# Substitutions in a minibinder against FliE

The target is the flagellar hook-basal body complex protein FliE from Vibrio.

Target sequence: MTPSLDNLIEQVTNQIEDSPLKNLMTSALTVTLDKQKSTLQELIDARNNGDLTNEEFELEILREKQIAEAEMLTWQISAKSEVQKIINKTFSTLVDTLV

Starting binder sequence: SEEEKEEFLEEARDFLREILRELLRDPSGKYRVYIHIEIRKIDSDEYFEFSFDRELNVPPNPSGSKKIYEKPLGKNWVVTITFIFEPPEEEQ

Modelled complex:
């Protein structure tokens, strides 16, 4: 599912208006999610094979989401609301697309 | 150098992620968490820092409590990450 994560990043970031902010957000998101990709894949697999209930999966995803958001804020992105929006979109899309 | 600074920033991000994975294991509390990251060269005035805050679901802590984590970066640098736990702001 690693290639699917790259497609997700492209899909979400293509919605951002072309600007230096888009470039910074894309880099930050790519680096951040690369570090989480094996964990995210394990969670998706566990939900799909029945090892996690939907409620358990959503709790685990919330933890990963909070970690990702905090890490992206270390990239000195001045538009903190945009970080929150892109993280929310990324994780909602991941749940809708890869499950 | 700028390459060196980028490597230290990435190590600091990894350290932050490590700490957060431990803190977020128990999501029973809710706090406005202020996070300050300082990367300082030992015996020098050279450093860089940044800070931010977020509402996080972490274990219960006394209001205003502080947790400080340090890790050496190579031989000459130290990263220090400080967490301050404040009550969440009331939301409508």
């Amino acid at each position: 599912m690693t290639p699917s994560l790259d497609n997700l990043i492209e899909q979400v970031t293509n919605q951002i208006e072309d600007s230096p902010l888009k470039n910074l957000m894309t880099s930050a998101l790519t680096v951040t999610l690369d570090k989480q990709k094996s964990t995210l894949q394990e969670l998706i697999d566990a939900r799909n094979n029945g090892d996690l209930t939907n409620e358990e999966f959503e709790l685990e995803i919330l933890r990963e989401k909070q970690i990702a958001e905090a890490e992206m804020l270390t990239w000195q992105i001045s538009a903190k609301s945009e970080v929150q929006k892109i993280i929310n979109k990324t994780f909602s899309t991941l749940v809708d697309t890869l499950v | 150098s700028e390459e060196e600074k980028e490597e230290f920033l990435e190590e600091a991000r990894d350290f932050l992620r490590e700490i957060l994975r431990e803190l977020l294991r128990d999501p029973s509390g809710k706090y406005r968490v202020y996070i300050h990251i300082e990367i300082r060269k030992i015996d020098s005035d050279e450093y860089f820092e940044f800070s931010f805050d977020r509402e996080l679901n972490v274990p219960p802590n006394p209001s205003g409590s502080k947790k400080i984590y340090e890790k050496p970066l190579g031989k000459n640098w130290v990263v220090t990450i400080t967490f301050i736990f404040e009550p969440p702001e009331e939301e409508q």

All structures and binding outcomes here are computed predictions, not measurements.

1. Could L16F, at a binder helix position that only grazes target A70 and T74, weaken the interaction? Unlikely; predicted binding stays similar, so the starting design remains the template, the best design so far. F16 rests against target A70, E71 and T74. Binder F50 gains contact with target Q76 while binder F52 loses target A70, so the gains and losses may cancel.

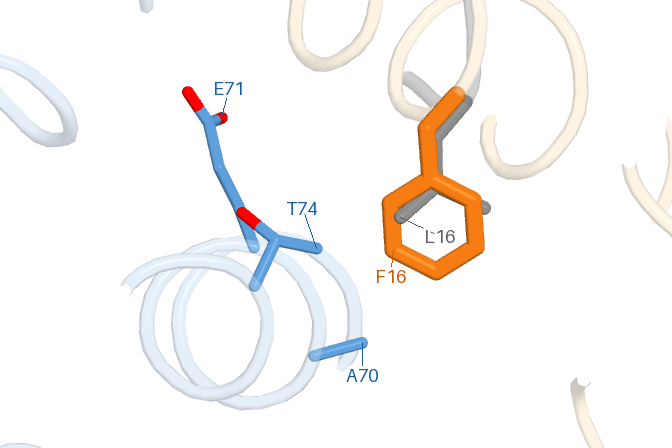
L16F beside target A70, E71 and T74, with the old side chain gray, the new one orange and target residues blue. Dashes in these pictures mark polar contacts in a single prediction; the text counts only contacts that most of the models share.

2. What is the call on L56K, which replaces a strand leucine lying against target Q66: keep, cut or indifferent? Cut; predicted binding is far worse. No reliable pose emerges, but a charged lysine is probably a poor substitute for leucine's nonpolar packing.

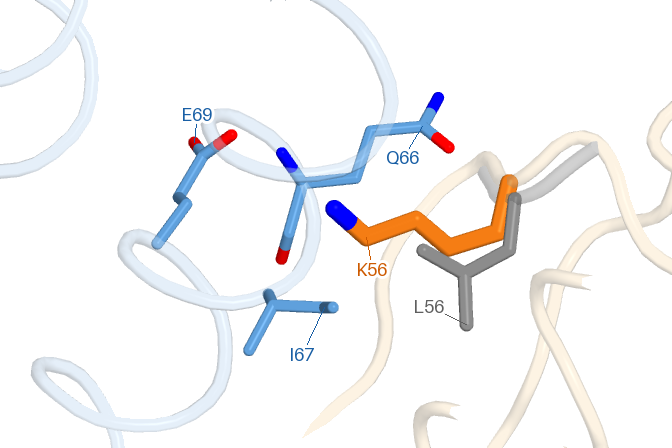
L56K laid onto the template's pose, near target Q66, I67 and E69.

3. Do R17H, L20F, P27Y and F52L together reduce affinity? Binder R17 forms a salt bridge with target E71, L20 meets target I67, P27 skims target L59 and R63, and F52 covers target A70, L73 and T74. Yes, predicted affinity decreases. The binder's placement becomes uncertain; losing the salt bridge or the F52 ring may contribute.

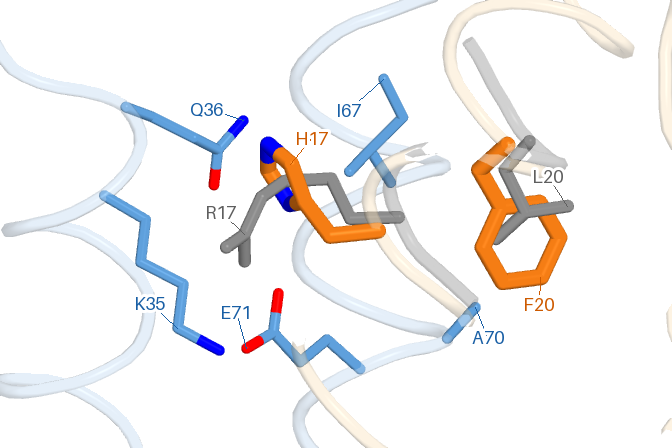
R17H and L20F near target K35, I67, A70 and E71.

4. How do R21P, P27E, I37F and N57A look for binding? Binder R21 pairs with target E64, N57 hydrogen-bonds to target Q66, P27 brushes target L59 and R63, and I37 grazes target T74. Poor; modelled binding deteriorates sharply, with no dependable pose. Proline may disrupt the binder's helix, though its effect is not isolated.

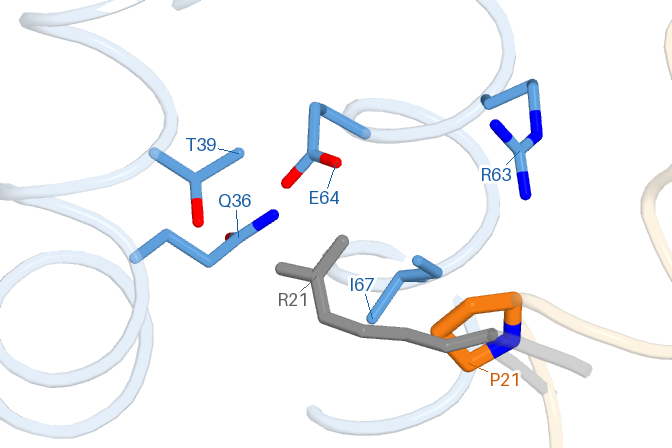
R21P near target R63, E64 and I67.

5. Does binding rise after R13F, L16R, F50Y and F52L? All four binder positions touch target T74, L16 only lightly, and binder R13 also lies along target E71 and W75. No, predicted binding falls steeply. The pose is unresolved, but plausible costs include losing R13's hydrogen bond to target T74 and putting a charge among nonpolar side chains.

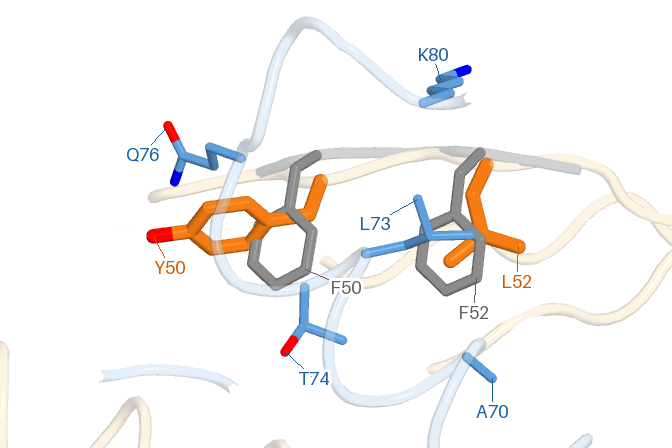
F52L and F50Y laid onto the template's pose, near target A70, L73, T74 and Q76.

6. Could R17K weaken the interaction, given that this arginine pairs with target E71 and leans on target K35 and I67? Unlikely; binding is expected to stay similar, and the template stands. K17 preserves the salt bridge and packing and also reaches target Q36, suggesting that either long, positive side chain serves here.

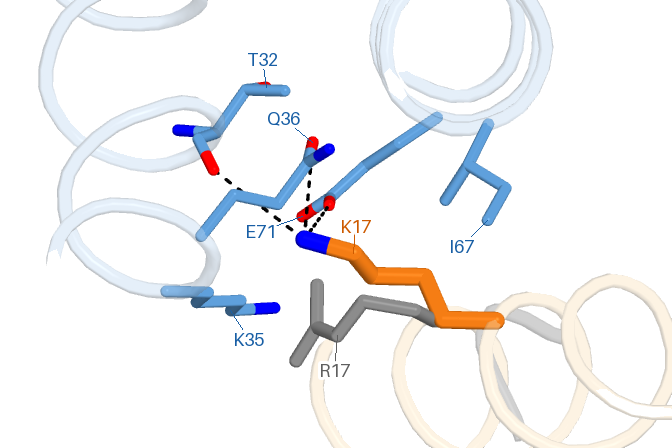
R17K among target K35, Q36, I67 and E71.

7. Keep, cut or indifferent on R17Y, L24F, F52M and N57G? Binder R17 pairs with target E71, L24 contacts target R63 and I67, F52 covers target A70, L73 and T74, and N57 hydrogen-bonds to target Q66. Cut; computed binding worsens greatly, leaving no convincing pose. Removing a charge pair, an aromatic ring and a hydrogen-bonding side chain at once may be too disruptive.

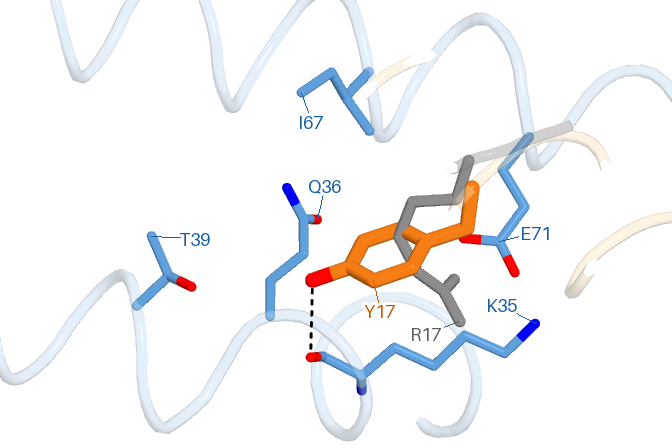
R17Y near target K35, I67 and E71.

8. Does L24N reduce affinity, where the leucine sits against target I67 and its backbone hydrogen-bonds to target R63? Yes, predicted affinity decreases. N24 retains the backbone bond but lies against target R63 instead of I67. Losing the hydrophobic pairing of leucine and isoleucine is the likely cost.

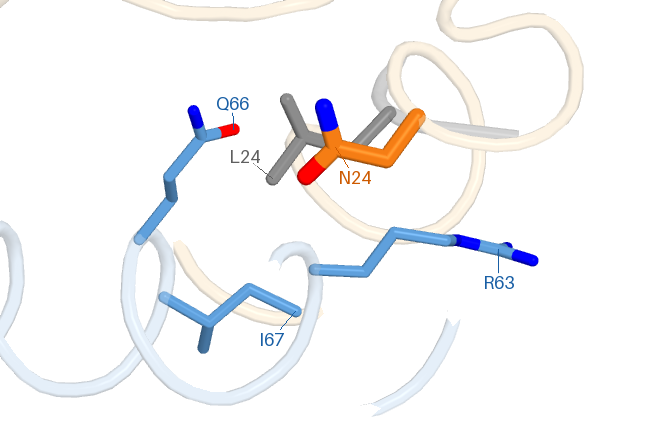
L24N beside target R63, Q66 and I67.

9. How does I37E look, at a strand position that only brushes target T74? Poor; predicted binding deteriorates severely, and the binder cannot be placed reliably. So faint a contact hardly explains this. The isoleucine may instead support the binder's core, where a charge would be costly.

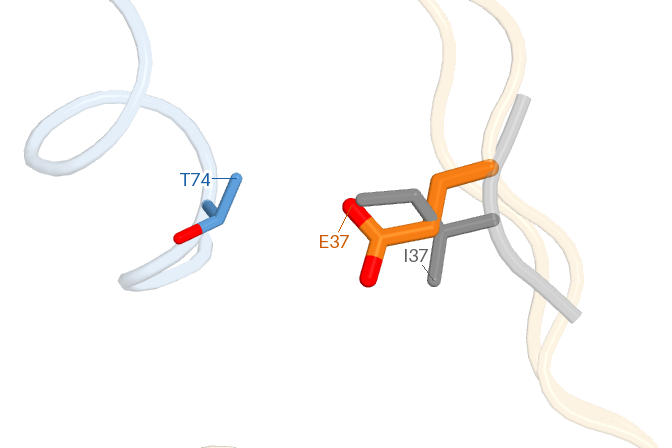
I37E near target T74.

10. Does binding rise with L20I, L24A, R25S and F50Y? Both binder leucines rest on target I67, the R25 backbone bonds to target R63, and F50 meets target T74. No, modelled binding falls a long way. With no trustworthy pose, thinner packing around target I67 is only a possible cause, though it agrees with step 8.

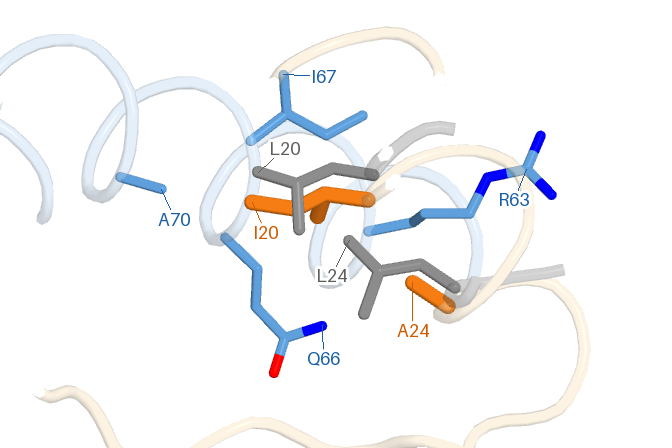
L24A and L20I near target R63, Q66, I67 and A70.

11. Could R13M, D14W, R17K and F52L weaken the interaction? Binder R13 and F52 both contact target T74, while binder D14 and R17 form salt bridges with target K35 and E71, respectively. Yes, it is predicted to weaken greatly, with no clear pose. R17K alone is tolerated, so suspicion falls on the other substitutions or the combination.

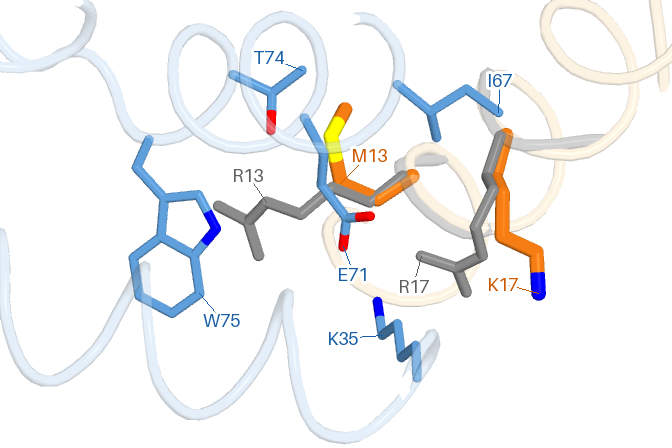
R13M and R17K laid onto the template's pose, near target K35, E71, T74 and W75.

12. What is the call on E10W, R21H, I37Y and N57Q? Binder E10 pairs with target K35, R21 pairs with target E64, I37 skims target T74, and N57 hydrogen-bonds to target Q66. Cut; predicted binding is much worse. The placement is uncertain, and lost salt bridges or crowding at binder position 37 could each contribute.

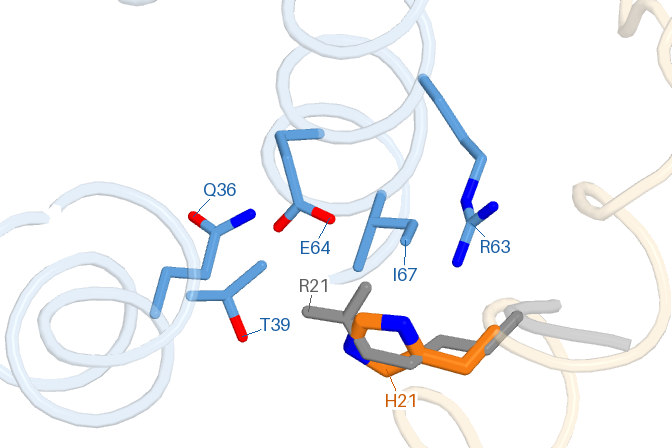
R21H near target R63, E64 and I67.

13. Do R13I, R21Y, E55D and L56V reduce affinity? Binder R13 spans target E71, T74 and W75, R21 meets target E64 and I67, and L56 rests on target Q66, which binder E55 just reaches. Yes, computed affinity drops sharply, without a reliable pose. Shortening binder R13 and L56 may strip away useful packing, but neither change is isolated.

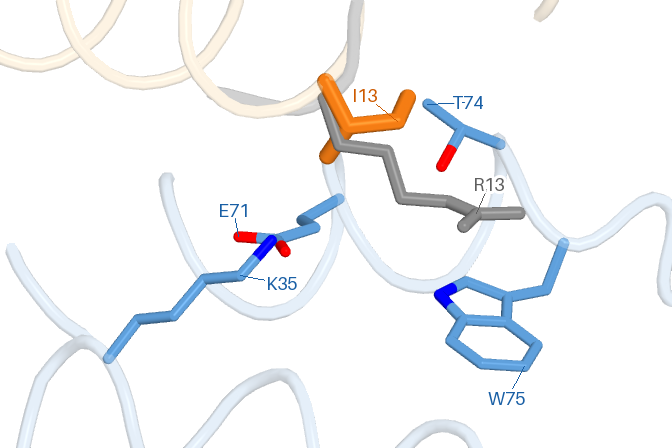
R13I laid onto the template's pose, near target E71, T74 and W75.

14. How does P62L look, at a binder loop position with no lasting target contact? Promising; predicted binding improves, and this becomes the template. The new leucine makes no steady contact either, but binder N57 now touches the target's own L62. The benefit is presumably indirect, perhaps because removing proline lets the loop relax.

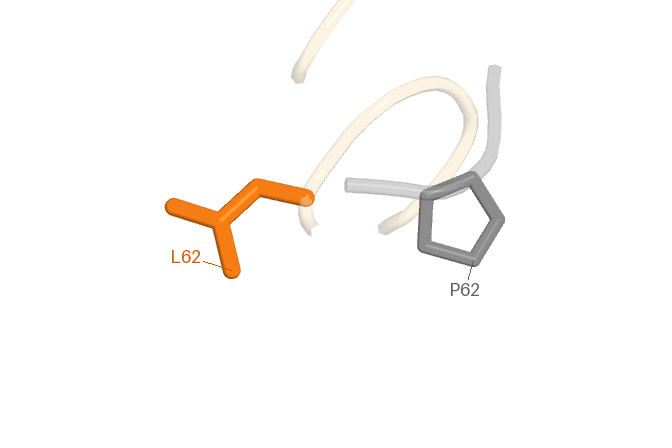
P62L with the old binder laid onto the new pose and no target residue close enough to draw.

15. Does binding rise after E10Q, R25D, I37K and N57W? Binder E10 pairs with target K35, R25 sits near the like-charged target R63, I37 grazes target T74, and N57 contacts target L62 and Q66. No, predicted binding falls heavily. K37 presses on target T74 and W57 on target L62 and Q66, but Q10 forms no salt bridge. Binder R13 also loses its hydrogen bond to target T74, and binder L24 its contacts with target R63 and I67, suggesting that the helix sits less snugly.

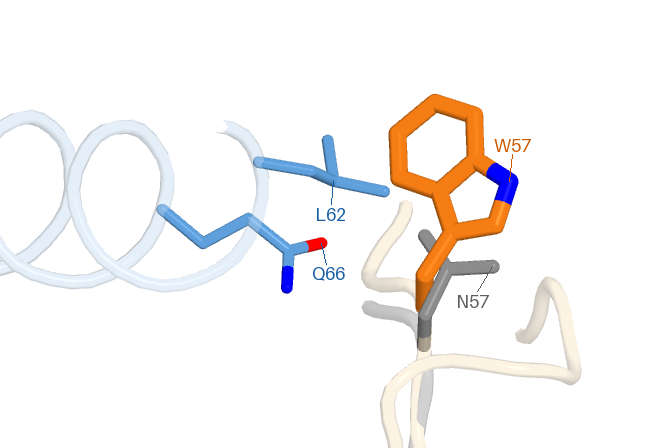
N57W beside target L62 and Q66.

16. Could N57T weaken the interaction, given that the asparagine touches target L62 and hydrogen-bonds to target Q66? Yes, it is predicted to weaken it. T57 still meets target L62 but bonds to target Q66 through its backbone instead. Threonine probably lacks the reach of asparagine's amide.

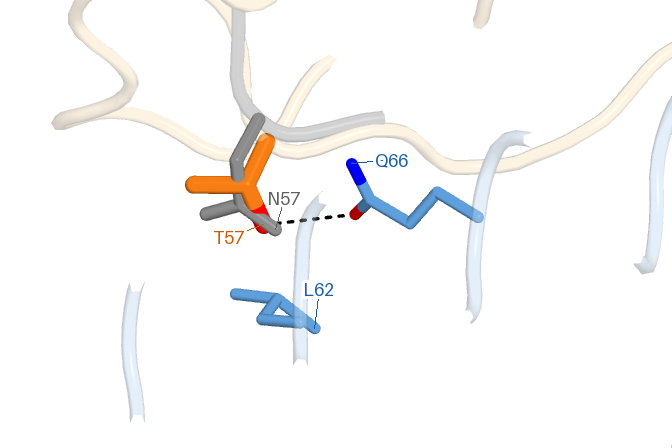
N57T beside target L62 and Q66.

17. Keep, cut or indifferent on R54V, where the arginine lies against target E69 and L73 and forms a salt bridge with the former? Keep; modelled binding improves, and the substitution joins the template. V54 holds both packing contacts without the salt bridge. Binder N57 gains a backbone hydrogen bond to target Q66, although binder R32 now nears the like-charged target K80. Valine's preference for strands and its nonpolar fit with target L73 may outweigh the lost charge pair.

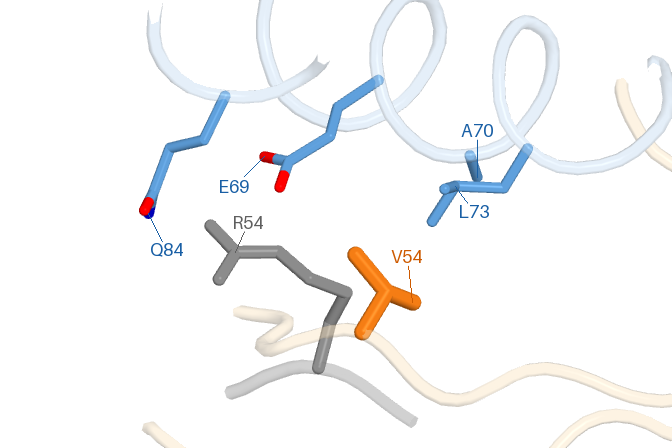
R54V near target E69, A70 and L73.

18. Do E10D, R21Y, F48Y and E55L reduce affinity? Binder E10 pairs with target K35 but lies near the like-charged target E71, and R21 pairs with target E64 while touching target I67. Binder F48 has no steady contact, and E55 grazes target Q66. No, predicted affinity increases, and all four enter the template. Y21 lies against target E64 and I67 and hydrogen-bonds to the former. D10 and Y48 make no steady contact, L55 still only grazes, and binder L24 loses its backbone bond to target R63. Tyrosine's ring and hydroxyl may suit this mixed surface, but R21Y also appears in the much poorer variant of step 13, so credit stays with the group.

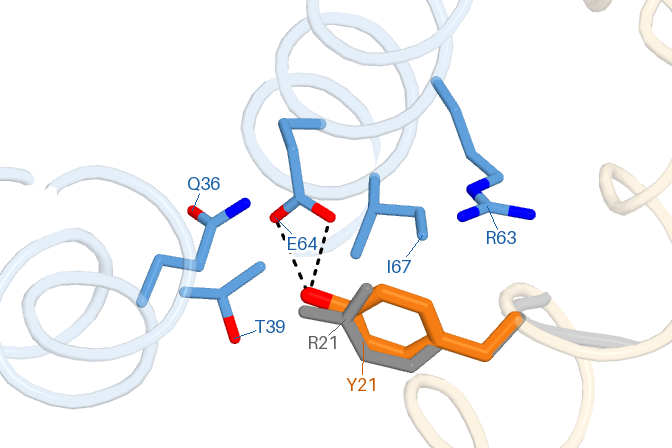
R21Y near target R63, E64 and I67.

19. How does D53E look, where the template's aspartate holds target K80 by a salt bridge and a backbone hydrogen bond? Poor; predicted binding deteriorates, and the template is unchanged. E53 merely brushes target L73 and K80. The charge is the same, so the extra length probably spoils the geometry.

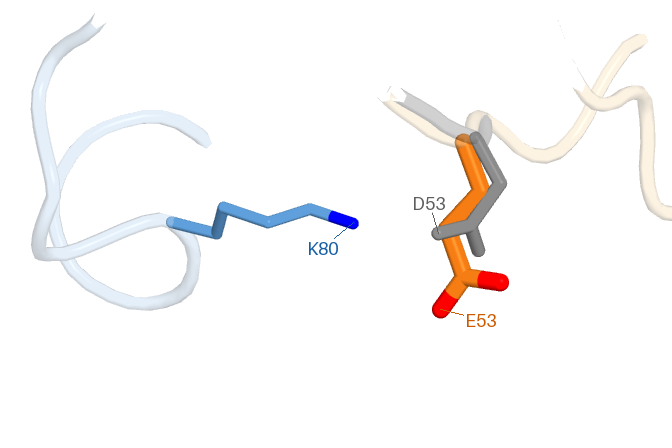
D53E beside target K80.

The best design overall is the template from step 18, carrying E10D, R21Y, F48Y, R54V, E55L and P62L. It is predicted to bind far better than the start, with a confidently modelled interface.

Final binder sequence: SEEEKEEFLDEARDFLREILYELLRDPSGKYRVYIHIEIRKIDSDEYYEFSFDVLLNVPPNLSGSKKIYEKPLGKNWVVTITFIFEPPEEEQ

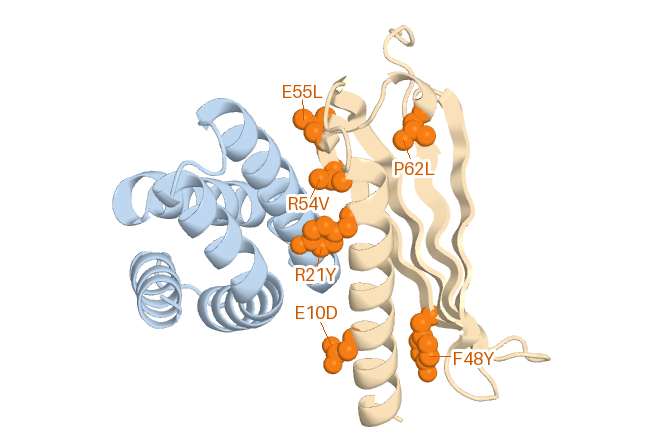
The final complex, with the target pale blue, the binder pale orange and side chains that differ from the start as orange spheres.

What does this target want from a binder? Along the binder's helix, the predictions favor R13 against target E71, T74 and W75, acidic D14 opposite target K35, and arginine or lysine at position 17 opposite target E71. They also favor nonpolar leucines at binder positions 20 and 24, beside target I67 and R63. Binder Y21, in the company of its step 18 partners, spans target E64 and I67.

On the binder's strand, the favored design has aromatic F50 and F52 around target T74, short acidic D53 at target K80, compact V54 against target E69 and L73, nonpolar L56 on target Q66, and the N57 amide bonding to that same glutamine. Away from the interface, leucine is preferred to proline at binder position 62.

The predictions argue against glutamate at binder position 37, lysine at 56, asparagine at 24, and even the modest changes D53E and N57T. Every variant replacing binder R13, D14, L20, F50 or F52 also fares worse, but always with several substitutions at once, so their individual importance remains an inference.